Biochemist: Which surface of the target does this antibody Fv cover?

Structural biologist: A helix and the neighbouring strands of a BolA family transcriptional regulator from unclassified Candidatus Omnitrophota. The heavy chain sits on the helix, the light chain mainly on the strands. Every structure and outcome here is a computed prediction, not a measurement.

Biochemist: The target sequence is: MEPQEIERLVQETIRDAEVRVSDLTGTGDHFEIVVVSDSFRGKTLIEQHQLVQASVKSALDDGRIHAIQIRTATKEDKAKRQSADDGLRIVGE

The starting Fv is: VH: QVQLVQSGAEVKKPGSSVKVSCKASGGSFRDNPTHWVRQAPGQGLEWMGGIILILGILDYNQRFKGRVTITADESTSTAYMELSSLRSEDTAVYYCARDEIDGTELRPFAYWGQGTLVTVSS VL: DIVMTQTPLSLSVTPGQPASISCRSSQSLLDWVGYTNLHWYLQKPGQSPQLLIYFASNRASGVPDRFSGSGSGTDFTLKISRVEAEDVGVYYCMQNFRPPYTFGQGTKLEIK

The two are predicted to dock like this:
């Protein structure tokens, strides 16, 4: 299965998703799926992962995907981490 | 308060199997990942695999090549690790560890069982 | 597999003095959403490991503020500003960026 197909499946369910898919083994069936979306606001980490897993359920059920590793964030949380990382450097060190 | 209580020490013969239990109390057994980590005498830590019931995720370190089976019984809040075809080099302390998921925060291997010594000798 | 390399493997510190432990990964542990997937554990003599620092720089609950973690990419440091007798044990870095999850070899901290 191609990473672009996974991205499309995720975006069909999670419309505003920014998606990055990596083939973990080069075999086209073990993927990391990273999803950034405002629809995760107010949801626990488990709930966020369940949404992503549900969006690719058809590919899991028919065996096109054998294993997934899911990472999630809101767009706000990703922006804060990038901004905080810039601000966490010790000036003069 | 999360607690992980493991089954007692075992002495096993080469070629046999061992099944270590890890009973959890506190927190959600279903929602929080459980991992197995071993430590051979005088050596470091080696991840063996993990399970997350609510997501249906089961993952193994391929180094063990199907000798490890991880299961869980939700009704007793107990995870199990079975290691088959035991060899002397499998002598180690076997730990269960649990991630803590707290809202949007993940704290990996936040809680550990007391460890289970498995000795493999003829 | 991601190889985690700790230095030094052993150090002996006078109480009240600082200590610094380095961990290097064979590839970057920074994920696309901005987390650094590097964690620190302490195993005190005769005890199970305990979480000290998660995601490079966050202290776990109950960990004293004399412990701090820093670094990004492939190079990470755990610092103890003033070593206490209770800090003795073996310190491990661990990555959960890619399976199999891997630990450094450990750094044994002793009191002089």
């Amino acid at each position: 299965m191609e990473p672009q197909e996974i991205e499309r499946l995720v975006q069909e369910t999670i419309r505003d998703a920014e998606v990055r898919v990596s083939d973990l083994t080069g075999t086209g069936d073990h993927f990391e799926i990273v999803v950034v979306s405002d629809s995760f606001r107010g949801k626990t980490l488990i709930e966020q992962h369940q949404l992503v897993q549900a969006s690719v359920k058809s590919a899991l059920d028919d065996g096109r995907i054998h294993a997934i590793q899911i990472r999630t964030a809101t767009k706000e949380d990703k922006a804060k981490r990038q901004s905080a990382d810039d601000g966490l450097r010790i000036v003069g060190e | 308060q999360v607690q992980l209580v493991q089954s007692g020490a075992e002495v096993k013969k080469p070629g046999s199997s061992v099944k270590v239990s890890c009973k959890a109390s506190g927190g959600s057994f279903r929602d929080n990942p459980t991992h197995w980590v071993r430590q051979a005498p005088g050596q470091g830590l080696e991840w063996m695999g993990g399970i997350i019931l609510i997501l249906g995720i089961l993952d193994y370190n391929q180094r063990f090549k199907g000798r490890v089976t991880i299961t869980a019984d939700e009704s007793t809040s107990t995870a199990y690790m079975e290691l088959s075809s035991l060899r002397s080099e499998d002598t180690a302390v076997y730990y269960c560890a649990r991630d803590e998921i707290d809202g949007t925060e993940l704290r990996p291997f936040a809680y550990w069982g007391q460890g289970t010594l498995v000795t493999v000798s003829s | 597999d991601i190889v985690m390399t700790q230095t030094p493997l052993s150090l002996s510190v006078t109480p009240g003095q600082p200590a610094s432990i380095s961990c290097r990964s064979s590839q970057s542990l920074l994920d696309w959403v901005g987390y650094t997937n590097l964690h620190w554990y302490l195993q005190k003599p005769g005890q199970s490991p305990q979480l000290l620092i998660y995601f490079a720089s966050n202290r776990a609950s109950g960990v004293p503020d004399r412990f701090s973690g820093s670094g990004s990419g492939t190079d990470f440091t755990l610092k103890i500003s003033r070593v206490e007798a209770e800090d003795v044990g073996v310190y491990y870095c661990m990555q959960n960026f890619r399976p199999p999850y891997t630990f450094g070899q450990g750094t044994k901290l002793e009191i002089k």

Numbering is sequential along each chain. H: and L: mark the heavy and light chains, and target residues have no prefix. What does L:N96M/L:R98D do?

Structural biologist: In CDR-L3, L:Asn96 grazes Gln69 and Arg71, while L:Arg98 rests on Leu24 and forms a salt bridge with Glu32, close to the like-charged Arg71. The result is a large predicted loss, with no reliable binding mode. Aspartate might repel Glu32, though the methionine could also be responsible.

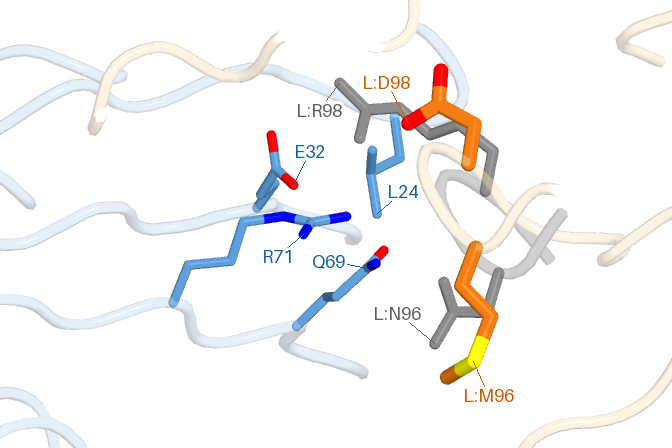
L:R98D and L:N96M near Leu24, Glu32, Gln69 and Arg71, with old side chains gray, new ones orange and target residues blue. Each close-up shows one of several predicted models, with close polar atoms joined by dashes; the text goes by what most predictions agree on, which may be fewer bonds.

Biochemist: What about H:I101V/L:D31T/L:V33Q?

Structural biologist: H:Ile101 in CDR-H3 lies against Leu45 and Ile46. In CDR-L1, L:Asp31 pairs with Arg71, and L:Val33 touches Ala73 while its backbone hydrogen-bonds to Arg81. This variant is expected to reduce affinity sharply and cannot be placed with confidence. Removing the charge and trimming nonpolar contact may both contribute.

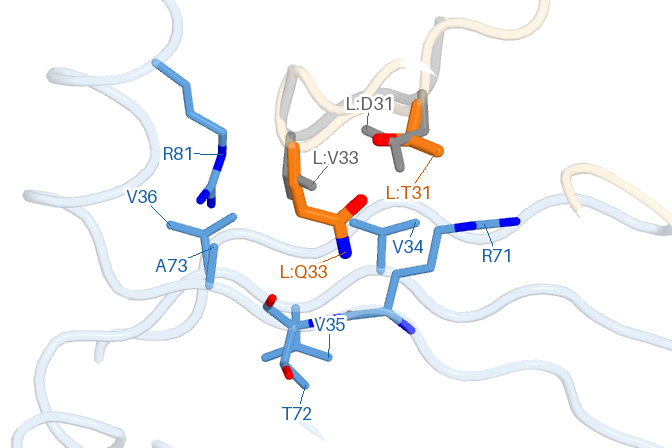
L:V33Q and L:D31T, overlaid on the earlier pose, near Val34, Arg71, Ala73 and Arg81.

Biochemist: And L:V33I alone?

Structural biologist: Enlarging that valine beside Ala73 is expected to enhance affinity, and this becomes the incumbent, the design that changes are made on. The pose shifts, and L:Ile33 meets Val34, Arg71, Thr72 and Ala73. Broader coverage of the strands apparently outweighs losing the Arg81 bond and L:Phe97's packing against Arg71.

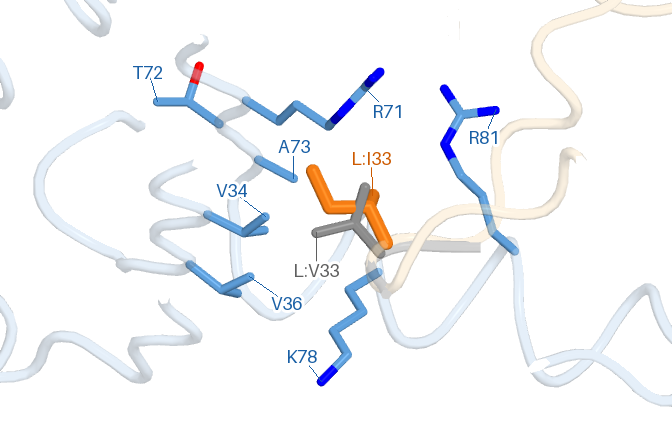
L:V33I beside Val34, Arg71, Thr72 and Ala73.

Biochemist: How does H:I101W fare?

Structural biologist: It replaces the isoleucine on Leu45 and Ile46, at a large predicted loss. No dependable pose emerges, so I can only infer that tryptophan's bulky ring fits this part of the helix poorly.

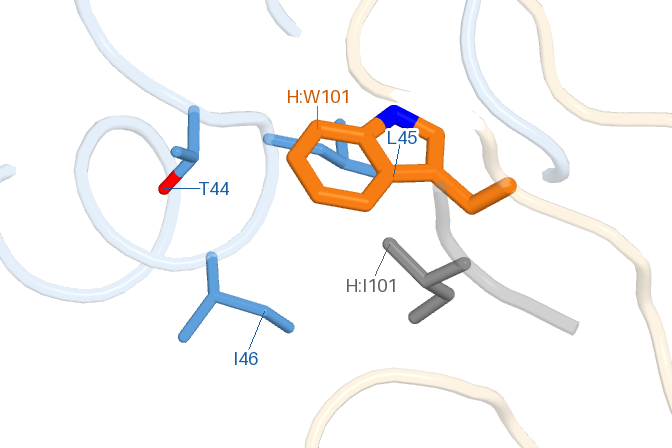
H:I101W beside Thr44, Leu45 and Ile46.

Biochemist: What happens with H:L53P/L:L38V/L:F97L?

Structural biologist: Neither original leucine consistently contacts the target, and L:Phe97 hydrogen-bonds through its backbone to Gln69 and Arg71. Predicted affinity is about the same, so the incumbent stays. In a shifted pose, L:Leu97 keeps only the Arg71 bond, L:Arg98 is no longer near Arg71, and H:Pro53 and L:Val38 remain uninvolved. Small effects may cancel.

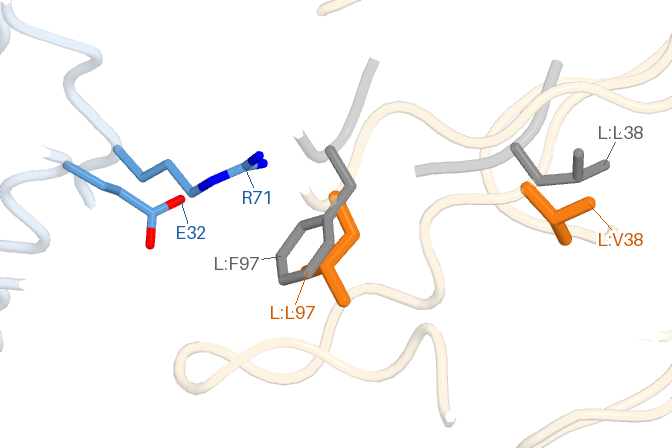
L:F97L and L:L38V, shown with Glu32 and Arg71.

Biochemist: And H:I101Y/L:R98T?

Structural biologist: The isoleucine covers Leu45 and Ile46, and the arginine engages Leu24 and Glu32. Replacing both is expected to reduce affinity greatly, and the binding mode becomes uncertain. An ill-fitting ring, a missing salt bridge or both could explain it.

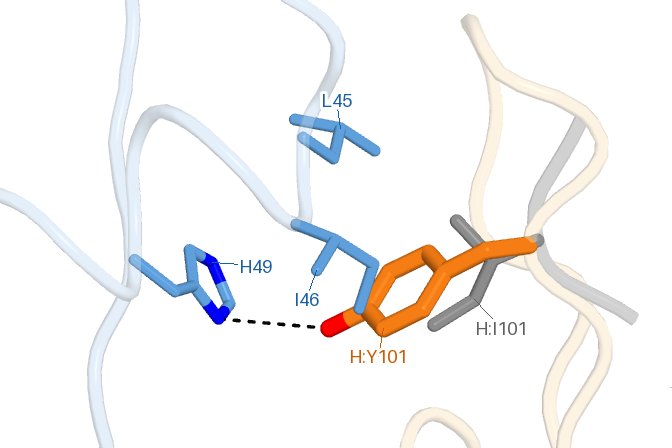
H:I101Y beside Leu45, Ile46 and His49.

Biochemist: What of H:G103S/H:L106V?

Structural biologist: In CDR-H3, H:Gly103 makes a backbone-to-backbone hydrogen bond with Leu45, which H:Leu106 only brushes. This is a predicted loss. H:Ser103 leans on Thr44 without that bond, while H:Val106 still brushes Leu45. Glycine may allow a loop shape that serine disfavors, though the changes aren't separated.

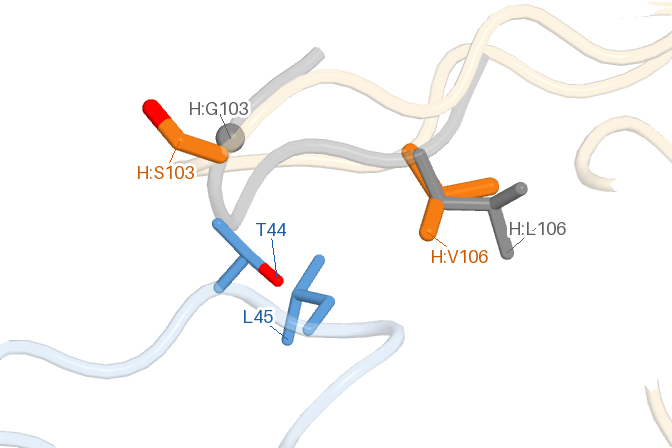
H:G103S and H:L106V near Thr44 and Leu45.

Biochemist: And H:G103E by itself?

Structural biologist: Swapping just the glycine bonded to Leu45 is expected to reduce affinity. Glutamate keeps the backbone bond, so the contacts don't explain it. Perhaps a side chain here strains the loop.

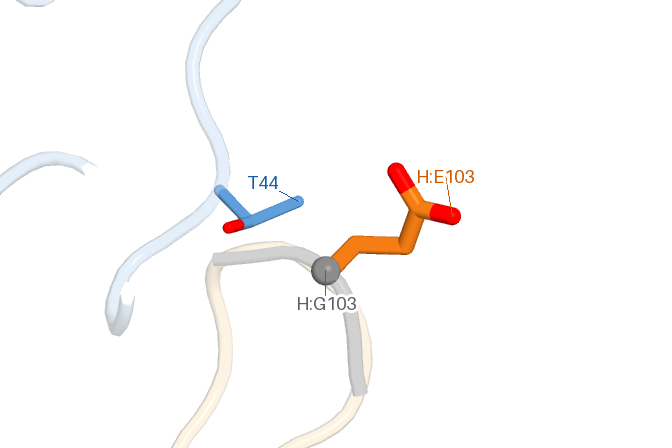
H:G103E beside Thr44.

Biochemist: What comes of H:D31K/H:T104G/L:F97R?

Structural biologist: H:Asp31 in CDR-H1 grazes Ile46, H:Thr104 skims Lys43, Thr44, Leu45 and Gln48, and L:Phe97 has its backbone bonds to Gln69 and Arg71. A large predicted loss follows, without a trustworthy pose. Added positive charge near Arg71 or a looser CDR-H3 could be the cause.

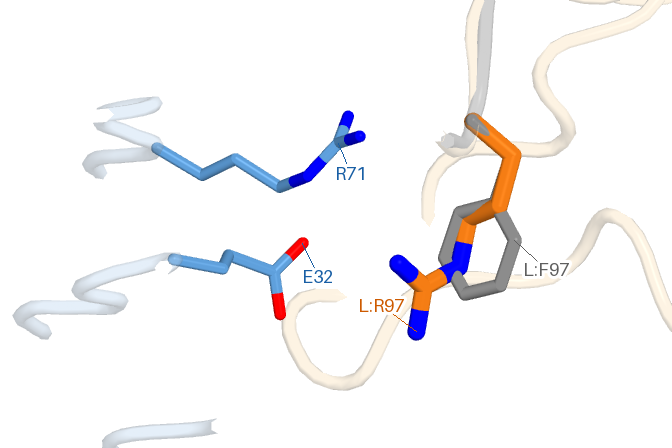
L:F97R, overlaid on the earlier pose, with Glu32 and Arg71.

Biochemist: How about H:D31E/H:D102L?

Structural biologist: H:Asp31 only just reaches Ile46, and H:Asp102 has no stable partner on the target. The pair brings a predicted gain and is carried forward. H:Glu31 now settles against Ile46, plausibly through its extra methylene. H:Leu102 makes no lasting contact, but could contribute through loop shape or overall charge.

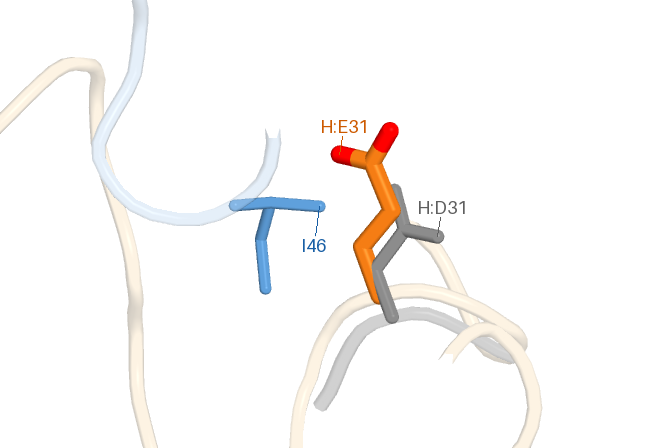
H:D31E beside Ile46.

Biochemist: And H:I54Y/H:A110L/L:N96T?

Structural biologist: In the incumbent, H:Ile54 of CDR-H2 contacts Ile46 and Gln50, H:Ala110 has no steady contact, and L:Asn96 grazes Gln69 and Arg71. The variant is expected to enhance affinity and becomes the incumbent. H:Tyr54 lies against Ile46 and His49, hydrogen-bonding to His49 and, through its backbone, to Gln50. L:Thr96 gains a backbone bond to Arg71, while H:Leu110 stays uninvolved. Tyrosine seems suited to this partly greasy, partly polar patch, but cannot take sole credit.

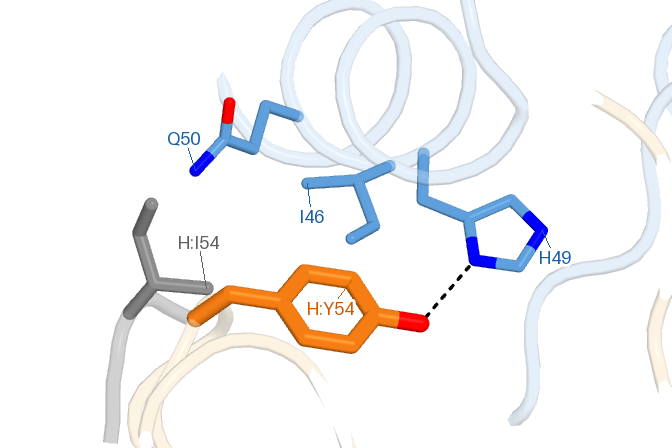
H:I54Y beside Ile46, His49 and Gln50.

Biochemist: What does H:Y54V/L:T96A/L:P99Y do?

Structural biologist: H:Tyr54 and L:Thr96 make the contacts just described, and L:Pro99 lightly touches Gln69. The outcome is a predicted loss. H:Val54 retains only Ile46, L:Ala96 loses the Arg71 bond, and L:Tyr99 finds no regular partner. New packing of H:Leu55 on Ile46 and L:Phe97 on Arg71 apparently fails to offset the missing hydrogen bonds.

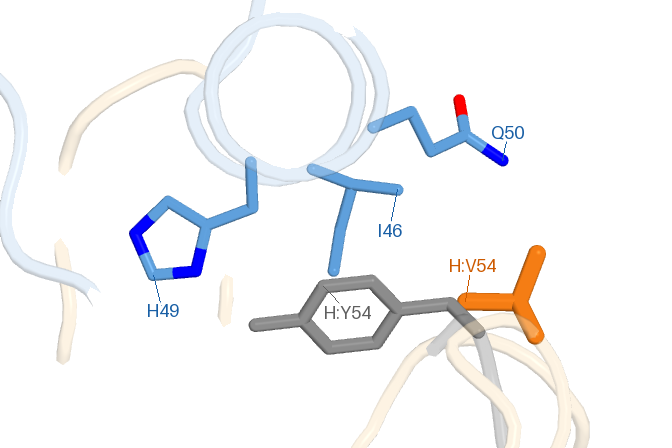
H:Y54V with Ile46, His49 and Gln50.

Biochemist: What about H:Y54N/H:I57H/H:I101L?

Structural biologist: H:Tyr54 engages Ile46, His49 and Gln50, H:Ile57 skims Gln53 and Ile68, and H:Ile101 covers Leu45 and Ile46. The predicted loss is large. The pose shifts, leaving H:Asn54 just brushing Gln53, H:His57 just brushing Ala67, and H:Leu101 on Ile46 alone. H:Leu55 loses His49, Gln50 and Gln53, although H:Glu31 gains a hydrogen bond to Gln50. The likely cause is this wider retreat from the helix.

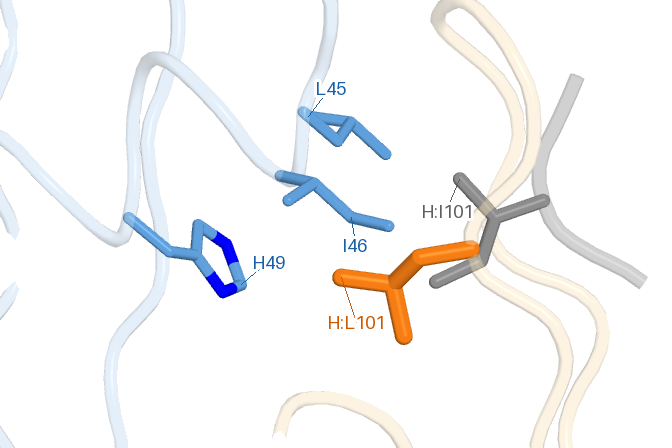
H:I101L near Leu45, Ile46 and His49.

Biochemist: And L:I33Q?

Structural biologist: L:Ile33 spans Val34, Arg71, Thr72 and Ala73. Glutamine there is expected to reduce affinity steeply. It keeps Ala73, hydrogen-bonds to Thr72's backbone and restores the backbone bond to Arg81, but gives up Val34 and Arg71. Packing of L:Asp31 on Arg71 and L:Trp32 on Val19 also goes, while H:Tyr54 gains packing on Gln50 and H:Leu55 on Ile70. Nonpolar fit seems to matter more here than added hydrogen bonds.

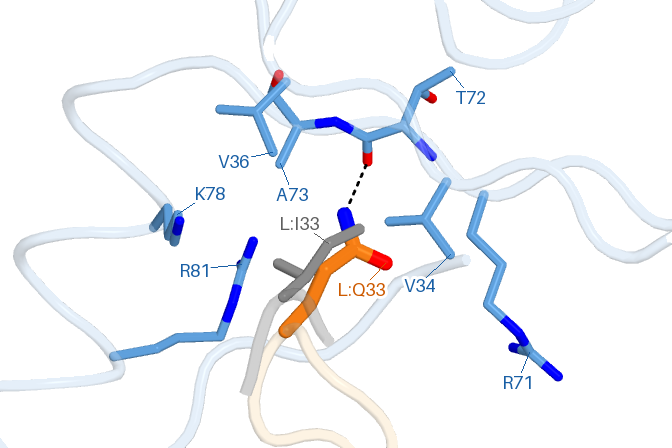
L:I33Q among Val34, Arg71, Thr72, Ala73 and Arg81.

Biochemist: How does H:L55T/L:G34E/L:T96E fare?

Structural biologist: H:Leu55 lies along His49, Gln50 and Gln53, with a backbone bond to Gln53. L:Gly34 grazes Arg81, and L:Thr96 bonds to Arg71. Together the changes give a large predicted loss. H:Thr55 loses Gln50 and the Gln53 bond. L:Glu34 reaches Arg81 and Gln82 but sits near Asp85, and L:Ile33 trades Val34 for a backbone bond to Arg81. L:Glu96 keeps the Arg71 bond. Reduced packing and repulsion from Asp85 are both plausible causes.

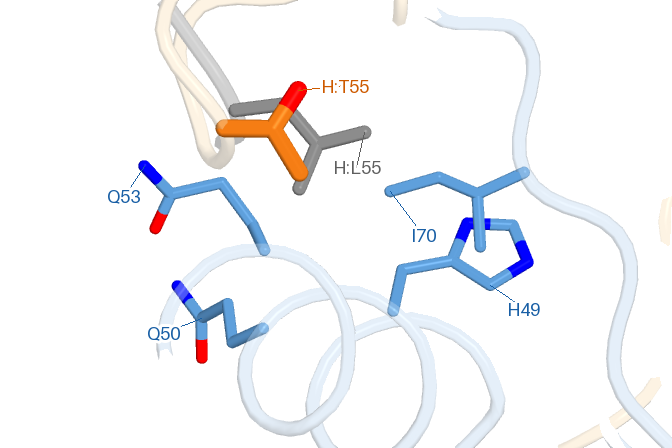
H:L55T near His49, Gln50, Gln53 and Ile70.

Biochemist: Which design comes out best overall?

Structural biologist: The one carrying H:D31E/H:I54Y/H:D102L/H:A110L/L:V33I/L:N96T, a large predicted gain over the start with a confidently modelled interface. Its sequence is: VH: QVQLVQSGAEVKKPGSSVKVSCKASGGSFRENPTHWVRQAPGQGLEWMGGIILYLGILDYNQRFKGRVTITADESTSTAYMELSSLRSEDTAVYYCARDEILGTELRPFLYWGQGTLVTVSS VL: DIVMTQTPLSLSVTPGQPASISCRSSQSLLDWIGYTNLHWYLQKPGQSPQLLIYFASNRASGVPDRFSGSGSGTDFTLKISRVEAEDVGVYYCMQTFRPPYTFGQGTKLEIK

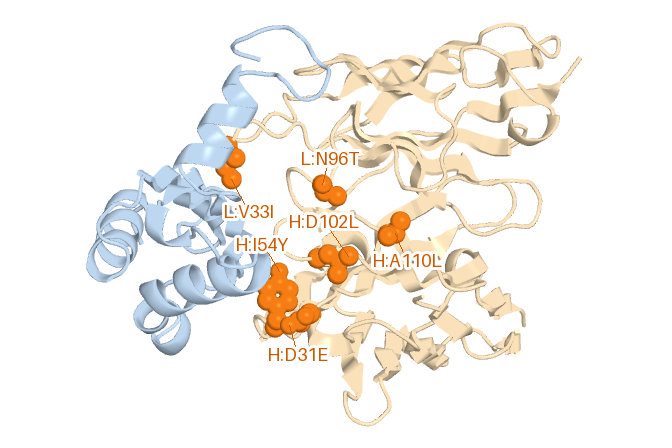
The whole final complex, with the target pale blue, the binder pale orange and side chains that differ from the start as orange spheres.

Biochemist: So what does this target want from a binder?

Structural biologist: On the helix, the predictions favor isoleucine at H:101 against Leu45 and Ile46, and glycine at H:103 for the backbone approach to Leu45. They also favor tyrosine at H:54 by His49, leucine at H:55 reaching Gln50 and Gln53, and glutamate at H:31 on Ile46, though that evidence comes from combined changes.

On the strands, the clearest preference is for nonpolar isoleucine at L:33 over valine or glutamine. The favored design surrounds Arg71 with a salt bridge from L:Asp31 and hydrogen bonds from L:Asn37 and the backbones of L:Thr96 and L:Phe97, and pairs L:Arg98 with Glu32. The aromatic L:Trp32 spreads across the strands and L:Tyr35 meets Arg81, but neither is varied.

The predictions argue against tryptophan at H:101, glutamate at H:103 and glutamine at L:33. Less directly, they discourage other replacements at H:101 and H:103, removing the salt bridges, and placing an acid near Asp85.